Two histidines, one helical turn apart in sequence, give this site its character: ring-shaped, polar and able to hydrogen-bond, they sit among greasy valines, leucine and isoleucine, with tyrosines close by and lysines around the edge. They belong to a glyoxalase from Sediminitomix flava, and the binder set against it is a nanobody, which recognizes its target mainly through three loops, CDR1, CDR2 and CDR3. Both the structures and the changes in binding described here are computed; none has been measured.

The target sequence, possibly one domain of the protein, is: MLDQRESIRPEIPRAVVRSNMTEAEQFQNKTLRPIAKMQHSLLIAVFQDYLEKKKHVVYHLSEKIFNEYLENTFAKDIAFRSHLKGLIIGHFTMEEYSFYISNNSEINKRITNLLKERLRSSREEFVK

The starting nanobody, numbered sequentially along the chain, is: QVQLVESGGGLAKPGGSLRLSCVATGTSVRMNELGWYRQAPGKDRELVAEIYPGDVTLYADSVKGRFTISRDDAKNAVYLQMSDLKSEDTAVYYCNIKEIYDLGGRLRVNDYWGQGTRVTVSS

Computed backbone of the complex, before any changes:
Amino acid sequence: MLDQRESIRPEIPRAVVRSNMTEAEQFQNKTLRPIAKMQHSLLIAVFQDYLEKKKHVVYHLSEKIFNEYLENTFAKDIAFRSHLKGLIIGHFTMEEYSFYISNNSEINKRITNLLKERLRSSREEFVK
Amino acid sequence: QVQLVESGGGLAKPGGSLRLSCVATGTSVRMNELGWYRQAPGKDRELVAEIYPGDVTLYADSVKGRFTISRDDAKNAVYLQMSDLKSEDTAVYYCNIKEIYDLGGRLRVNDYWGQGTRVTVSS
Repeated sequence: MLDQRESIRPEIPRAVVRSNMTEAEQFQNKTLRPIAKMQHSLLIAVFQDYLEKKKHVVYHLSEKIFNEYLENTFAKDIAFRSHLKGLIIGHFTMEEYSFYISNNSEINKRITNLLKERLRSSREEFVK
Repeated sequence: QVQLVESGGGLAKPGGSLRLSCVATGTSVRMNELGWYRQAPGKDRELVAEIYPGDVTLYADSVKGRFTISRDDAKNAVYLQMSDLKSEDTAVYYCNIKEIYDLGGRLRVNDYWGQGTRVTVSS
């Protein structure tokens, strides 16, 4: 039976799953990328609120400096990082969660990288 | 009224160290962009180091690995720790603060400069 949680996820045509990928790569394309796309607008809103509360003005920064800001923020602000990861992990099925806890280190790295890439590619949204 | 007061300049030997300080009044070093610039006789003013929100730092290639910019929010100050000094570091060093405001998505920048502190490096 199809888990209803999976049924609301968008298709990602370029996120193909192939037999020569590692299990973590397969999980990223099958599970993480669809969830990250689904959560995109919420991720933007959460980060906008973060910037406002911190009083960080970032939209005038060069691309290089903005990217370093994201790296520092994800590295140093554990509460923020955990909050964003929760928006992804909260959409796992129980089967997906079981895989996640068996592969924590690798999957956490992949989640963090996808979150950073989404924020990085949306730099123009942080002027509001 | 914003005022920036630099100190800590002076005479140093090659390989030596100096620590420049800049104390601000009338504005906050927290959440602003802070920088050190320098101007040697007969040359244009050039960037030495900047510090941004989130403690992101930028250094000129000529000082990378030798100089460190930092801030102390409690003392409302910005610092430049200078190590392994060279004769080409001889210049007047200026503190810079850019007050940056987001007024409904519109950037406003007020740019402030100190009077400078002289650094001379000679054998």

For this starting design, the modelling settles on no trustworthy placement against the target, so its side chains cannot be assigned contacts. It serves as the first current lead.

The first variant carries T57N, in CDR2. T57 has no contact that can be read with confidence. The predicted effect is negative, and the current lead stays as it is. N57 has no reliable placement either. Both side chains are small and polar, with asparagine trading threonine's methyl group for an amide, and the contacts do not explain the loss.

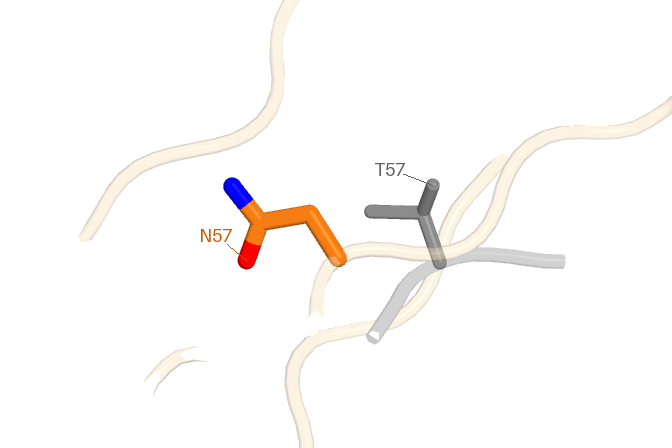
Close-up of T57N, with the old side chain in gray and the new one in orange; no target residue, which would be blue, is close enough to be drawn. Throughout, dashed lines are the polar contacts of just the one model drawn; the text goes by what most predictions agree on, which may be fewer bonds.

Next comes V56I, one position earlier in CDR2. V56 is likewise without a dependable contact. This variant is predicted to bind more weakly than the current lead, so V56 is kept. The substitution preserves the nonpolar character and adds only a little bulk, which may be more than the space allows, but no reliable pose is available to test that idea.

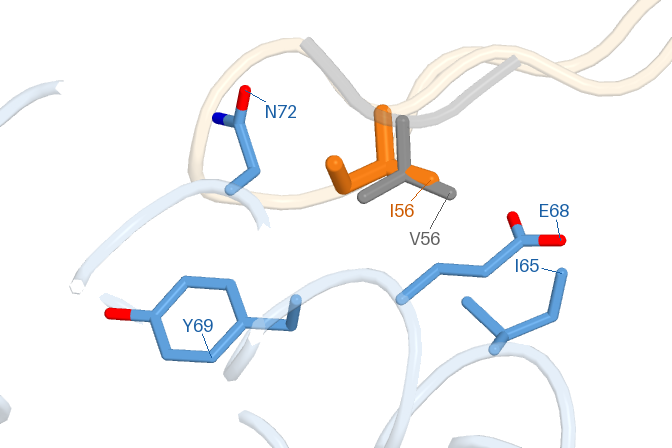
Close-up of V56I, with the target's I65, E68, Y69 and N72.

Two substitutions arrive together in the third variant: Y52W in CDR2 and Y101F in CDR3. Neither tyrosine has a contact that can be trusted. The result is a predicted loss, and neither change is carried forward. W52 is larger than tyrosine, while F101 gives up a hydroxyl group and with it a chance to hydrogen-bond. Since the two were made together and the new pose is also uncertain, the loss cannot be pinned on either one.

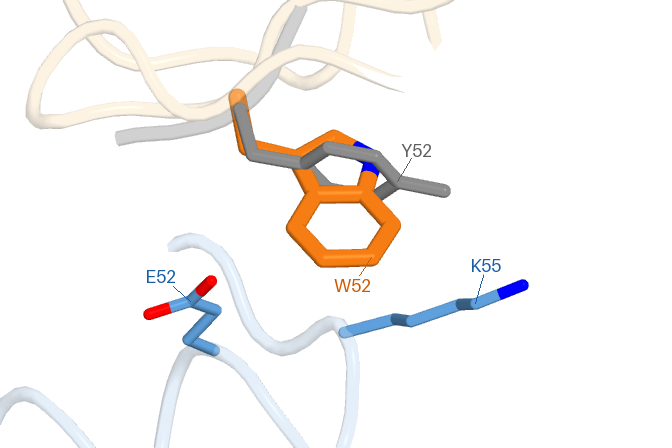
Close-up of Y52W, the old binder laid onto the new pose, with the target's E52 and K55.

At the tip of CDR2, G54E replaces a residue that has no side chain with a long, negatively charged one. G54 has no assigned contact. The modelled interaction gets weaker, and glycine remains in the current lead. E54 finds no dependable partner, despite the lysines on the target's surface, so whether its charge, its size or the loss of glycine's flexibility is to blame stays open.

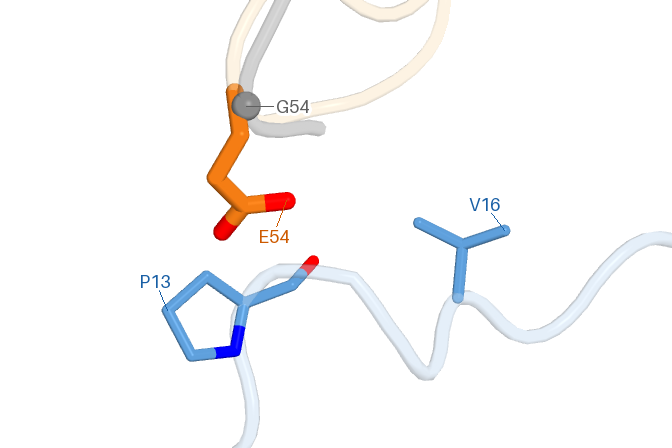
Close-up of G54E, the old binder laid onto the new pose, with the target's P13 and V16.

The same glycine is then exchanged for a large aromatic residue, G54F. The starting point is unchanged: G54 with no readable contact. Again the variant is predicted to bind more weakly, and G54 stays. F54 brings a broad, rigid, nonpolar ring, but the model does not place it reliably, so the contacts offer no explanation.

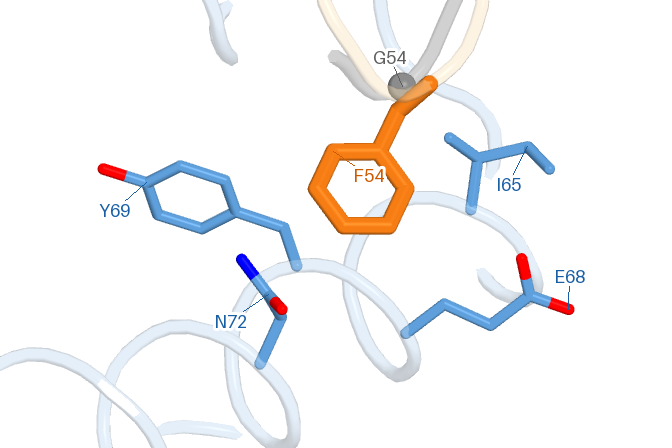
Close-up of G54F, the old binder laid onto the new pose, with the target's I65, E68, Y69 and N72.

In CDR1, R30S removes a long, positively charged side chain in favor of a short, neutral one. R30 has no trustworthy contact beforehand. This time the predicted effect is positive, and the S30 variant becomes the current lead. It also comes with a pose that can be read, in which S30 does no more than graze the target's H56. So light a touch is unlikely to account for the gain; a plausible reason is that removing a positive charge eases repulsion from a lysine-rich surface.

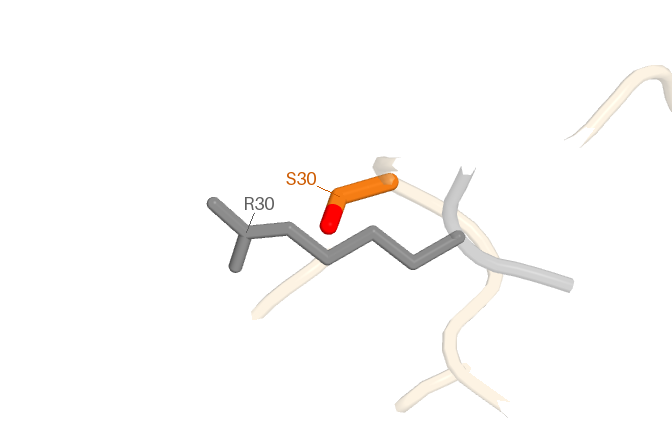
Close-up of R30S; no target residue is close enough to be drawn.

With contacts now visible, P53Q tests a CDR2 proline that rests against the target's H56. The substitution is predicted to be severely damaging, and P53 is retained. The variant loses its dependable pose, so Q53 has no contacts to report. Proline is compact and nonpolar, whereas glutamine is longer and carries a polar amide, which is probably a poor replacement in a close contact with the histidine ring.

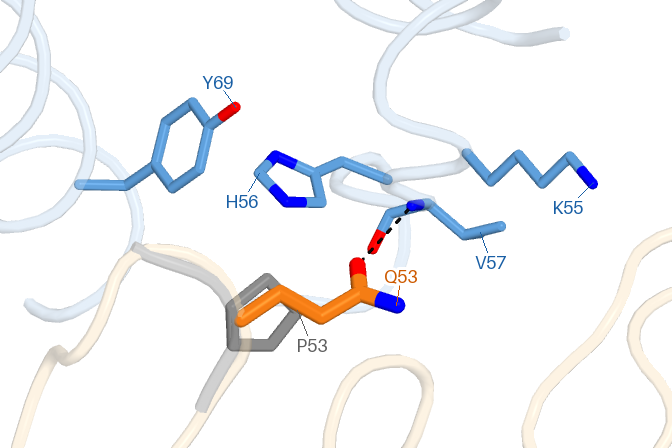
Close-up of P53Q, with the target's K55, H56, V57 and Y69.

E33I turns to CDR1, where E33 hydrogen-bonds to the target's H60 and also lies against it. A large predicted loss follows, and the glutamate is kept. I33 has no confident placement. Isoleucine cannot hydrogen-bond through its side chain, so in this version of the design H60 may be left without a polar partner.

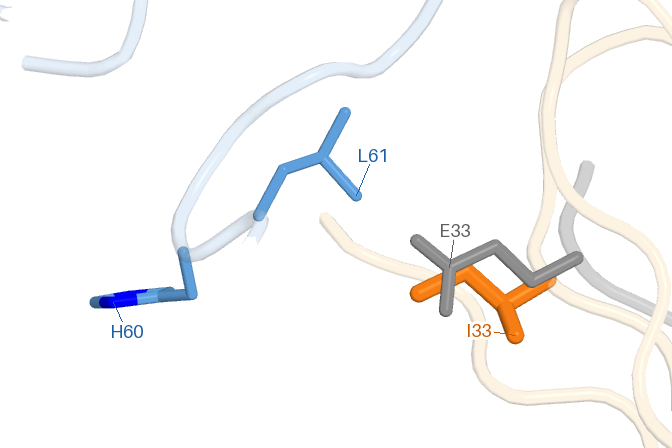
Close-up of E33I, with the target's H60 and L61.

I100T is a CDR3 substitution. I100 nestles against the target's V57 and H60. The variant is predicted to bind more weakly than the current lead, which keeps its isoleucine. T100 has no reliable contacts. Threonine is smaller and more polar, so it likely offers less to a nonpolar neighbor such as V57.

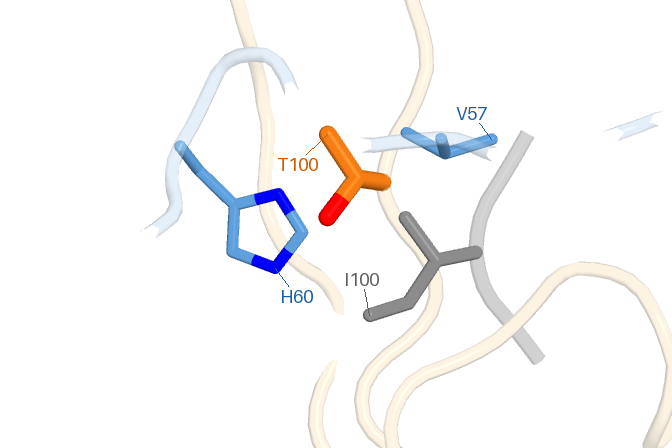
Close-up of I100T, with the target's V57 and H60.

Position 33 comes up again with E33K, which reverses the charge of the residue that bonds to and lies against the target's H60. The modelled interaction gets weaker, and E33 stays. K33 ends up without a trustworthy pose. A positive charge is probably unwelcome on a surface already supplied with lysines, and the bond made by glutamate is gone as well.

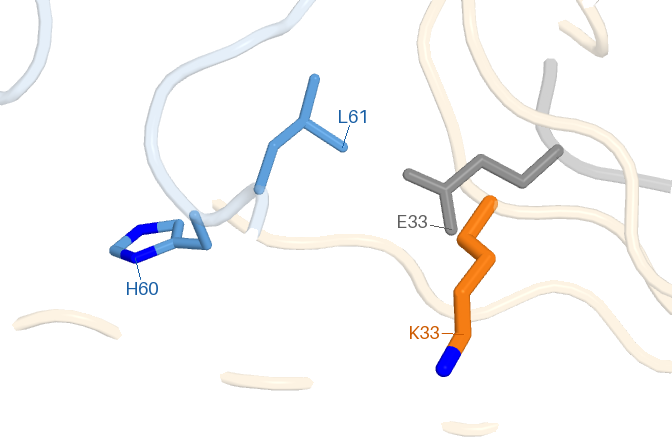
Close-up of E33K, with the target's H60 and L61.

The next variant pairs two CDR1 substitutions, S28D and M31I. S28 makes no steady contact with the target, while M31 lies against the target's K55. Together they are predicted to be advantageous, and both are carried into the current lead. D28 still has no steady contact, I31 keeps the one with K55, and the binder's L107 gives up its contact with the target's Y59. The contacts therefore do not explain the gain, and nothing here shows which substitution deserves the credit.

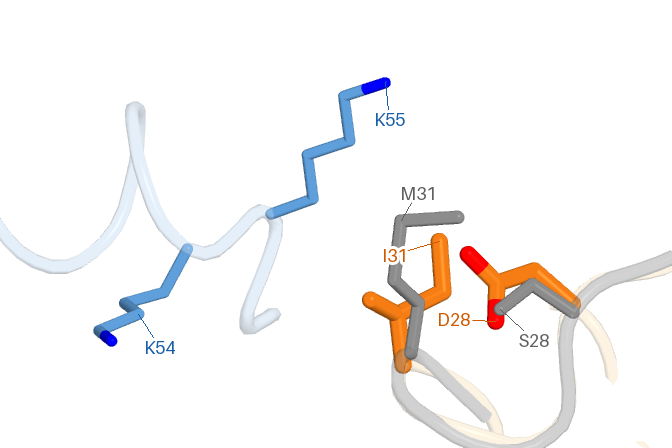
Close-up of M31I and S28D, with the target's K54 and K55.

G54M returns to the tip of CDR2. In the current lead, G54 touches the target through a hydrogen bond from its own backbone to N72. The variant is predicted to bind more tightly, and M54 is carried forward. The backbone bond to N72 survives, and the new side chain spreads over the target's H56, Y69, N72, T73 and K76. Elsewhere in the binder, E33 gains packing against H60, P53 reaches Y69 and D102 reaches Y59. Methionine is long, flexible and uncharged, which probably lets it follow a mixed surface that a charged glutamate or a rigid phenylalanine might suit less well, though those two were tried in a design with no reliable pose.

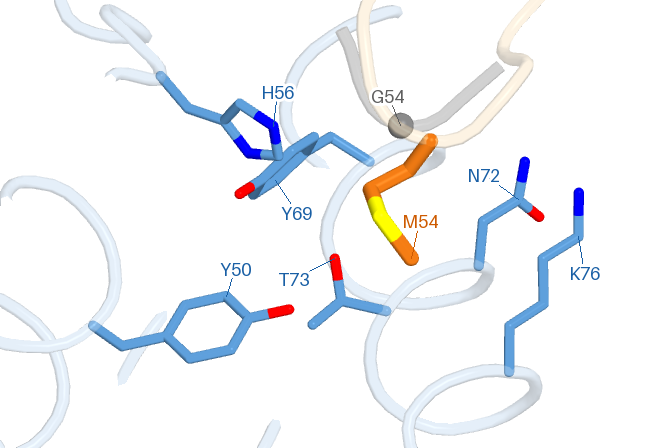
Close-up of G54M, with the target's Y50, H56, Y69, N72, T73 and K76.

Y52E replaces a CDR2 tyrosine that sits against the target's L61 and I65. The predicted loss is large, and Y52 remains. E52 has no dependable contacts. Putting a negative charge where an aromatic ring had met two greasy side chains is the likely fault.

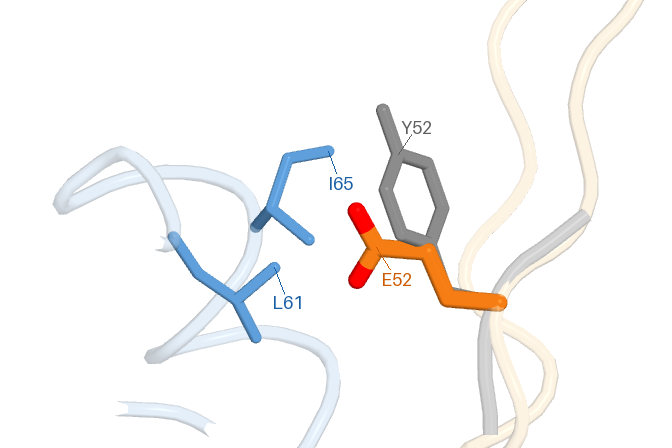
Close-up of Y52E, the variant laid onto the earlier design's pose, with the target's L61 and I65.

E33Y brings an aromatic residue to position 33, where E33 still bonds to and rests on the target's H60. The substitution is predicted to be tolerated, with binding about the same, and the current lead keeps its glutamate. Y33 hydrogen-bonds through its side chain to the backbone of the target's V57 and lies against L61. P53 gains contact with V58, while I100 loses H60. One set of contacts seems to be exchanged for another of similar worth.

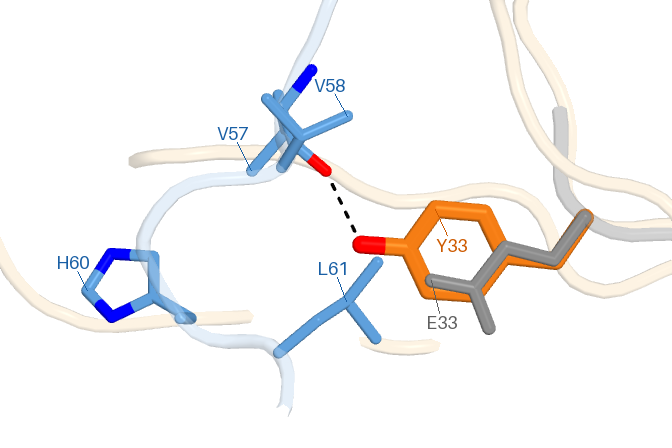
Close-up of E33Y, with the target's V57, V58, H60 and L61.

In CDR3, D102T changes a charged residue that touches the target's V57 and Y59 into a neutral one. No real change in binding is predicted, and D102 stays in the current lead. T102 makes no steady contact with the target, which suggests that the contacts made by D102 in this pose contribute little.

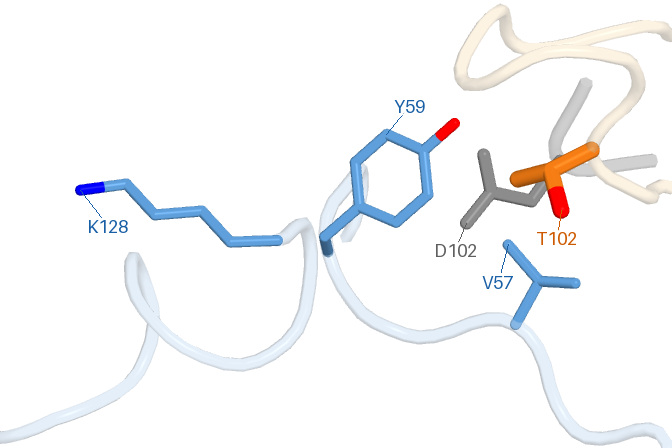
Close-up of D102T, with the target's V57, Y59 and K128.

E33I is then made once more, now in a lead that also carries D28, I31 and M54. As before, E33 bonds to and packs against the target's H60. Here the substitution is a predicted gain, and I33 is carried forward. I33 sits against L61, a natural match between nonpolar side chains. P53 picks up V58, and D102 leaves V57 and its packing on Y59 to bond with and lie against H60, from which I100 withdraws. A likely reason for the different result is that D102 now gives H60 the polar partner that E33 used to be.

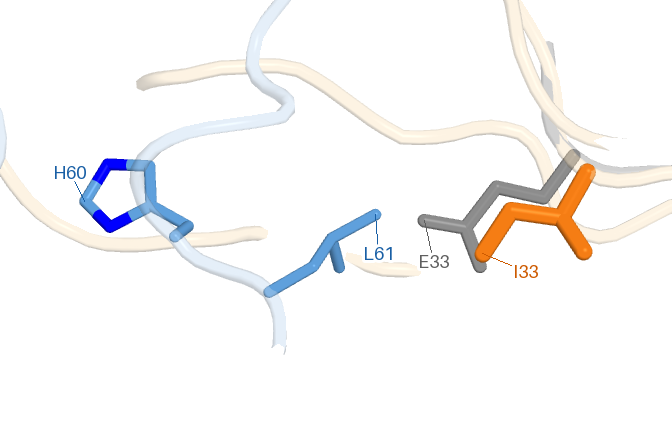
Close-up of E33I in the updated lead, with the target's H60 and L61.

This last variant is the best design overall, carrying S28D, R30S, M31I, E33I and G54M, with a large predicted gain over the starting nanobody and an interface modelled with confidence. Its sequence is: QVQLVESGGGLAKPGGSLRLSCVATGTDVSINILGWYRQAPGKDRELVAEIYPMDVTLYADSVKGRFTISRDDAKNAVYLQMSDLKSEDTAVYYCNIKEIYDLGGRLRVNDYWGQGTRVTVSS

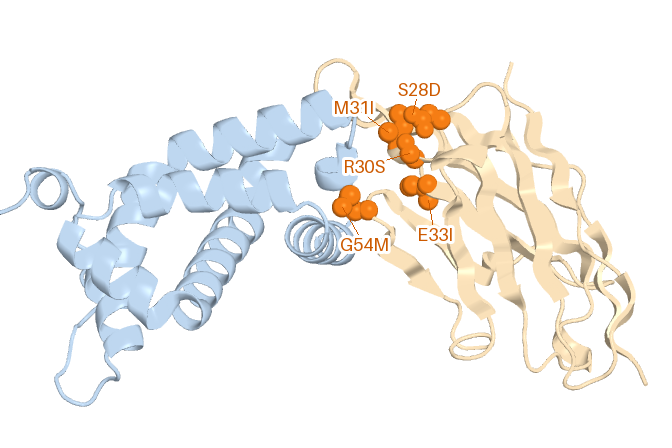
The whole final complex, with the target in pale blue, the binder in pale orange, and the side chains that differ from the start shown as orange spheres.

What the predictions favor is a mostly nonpolar center with a few well-placed polar contacts. In CDR2, Y52 covers the target's L61 and I65, where a charge is strongly disfavored. P53 fits among H56, V58 and Y69, and a longer polar side chain is a poor substitute. Position 54 favors a long, flexible, uncharged residue that reaches across H56 to K76. V56 meets I65, E68 and Y69; a slightly larger isoleucine did worse, though only in the starting design. D55, never varied, forms a salt bridge with K76, in keeping with a lysine-edged site.

In CDR3, I100 should stay nonpolar to meet V57. D102 bonds to Y59 and H60 in the best design; threonine was tolerated there earlier, but has not been tried since that bonding appeared. L107, also untested, rests on H60.

Position 33 depends most on its surroundings. Isoleucine suits L61 once H60 has another polar partner, glutamate serves H60 directly, tyrosine is about as good as glutamate, and lysine is disfavored. At position 30, a small neutral residue is preferred to arginine. I31 touches K55 and H56, but its share of the gain made with D28 is unknown. Above all, the predictions advise against adding positive charge near the lysines, burying charge against L61 and I65, or leaving H60 without a polar partner.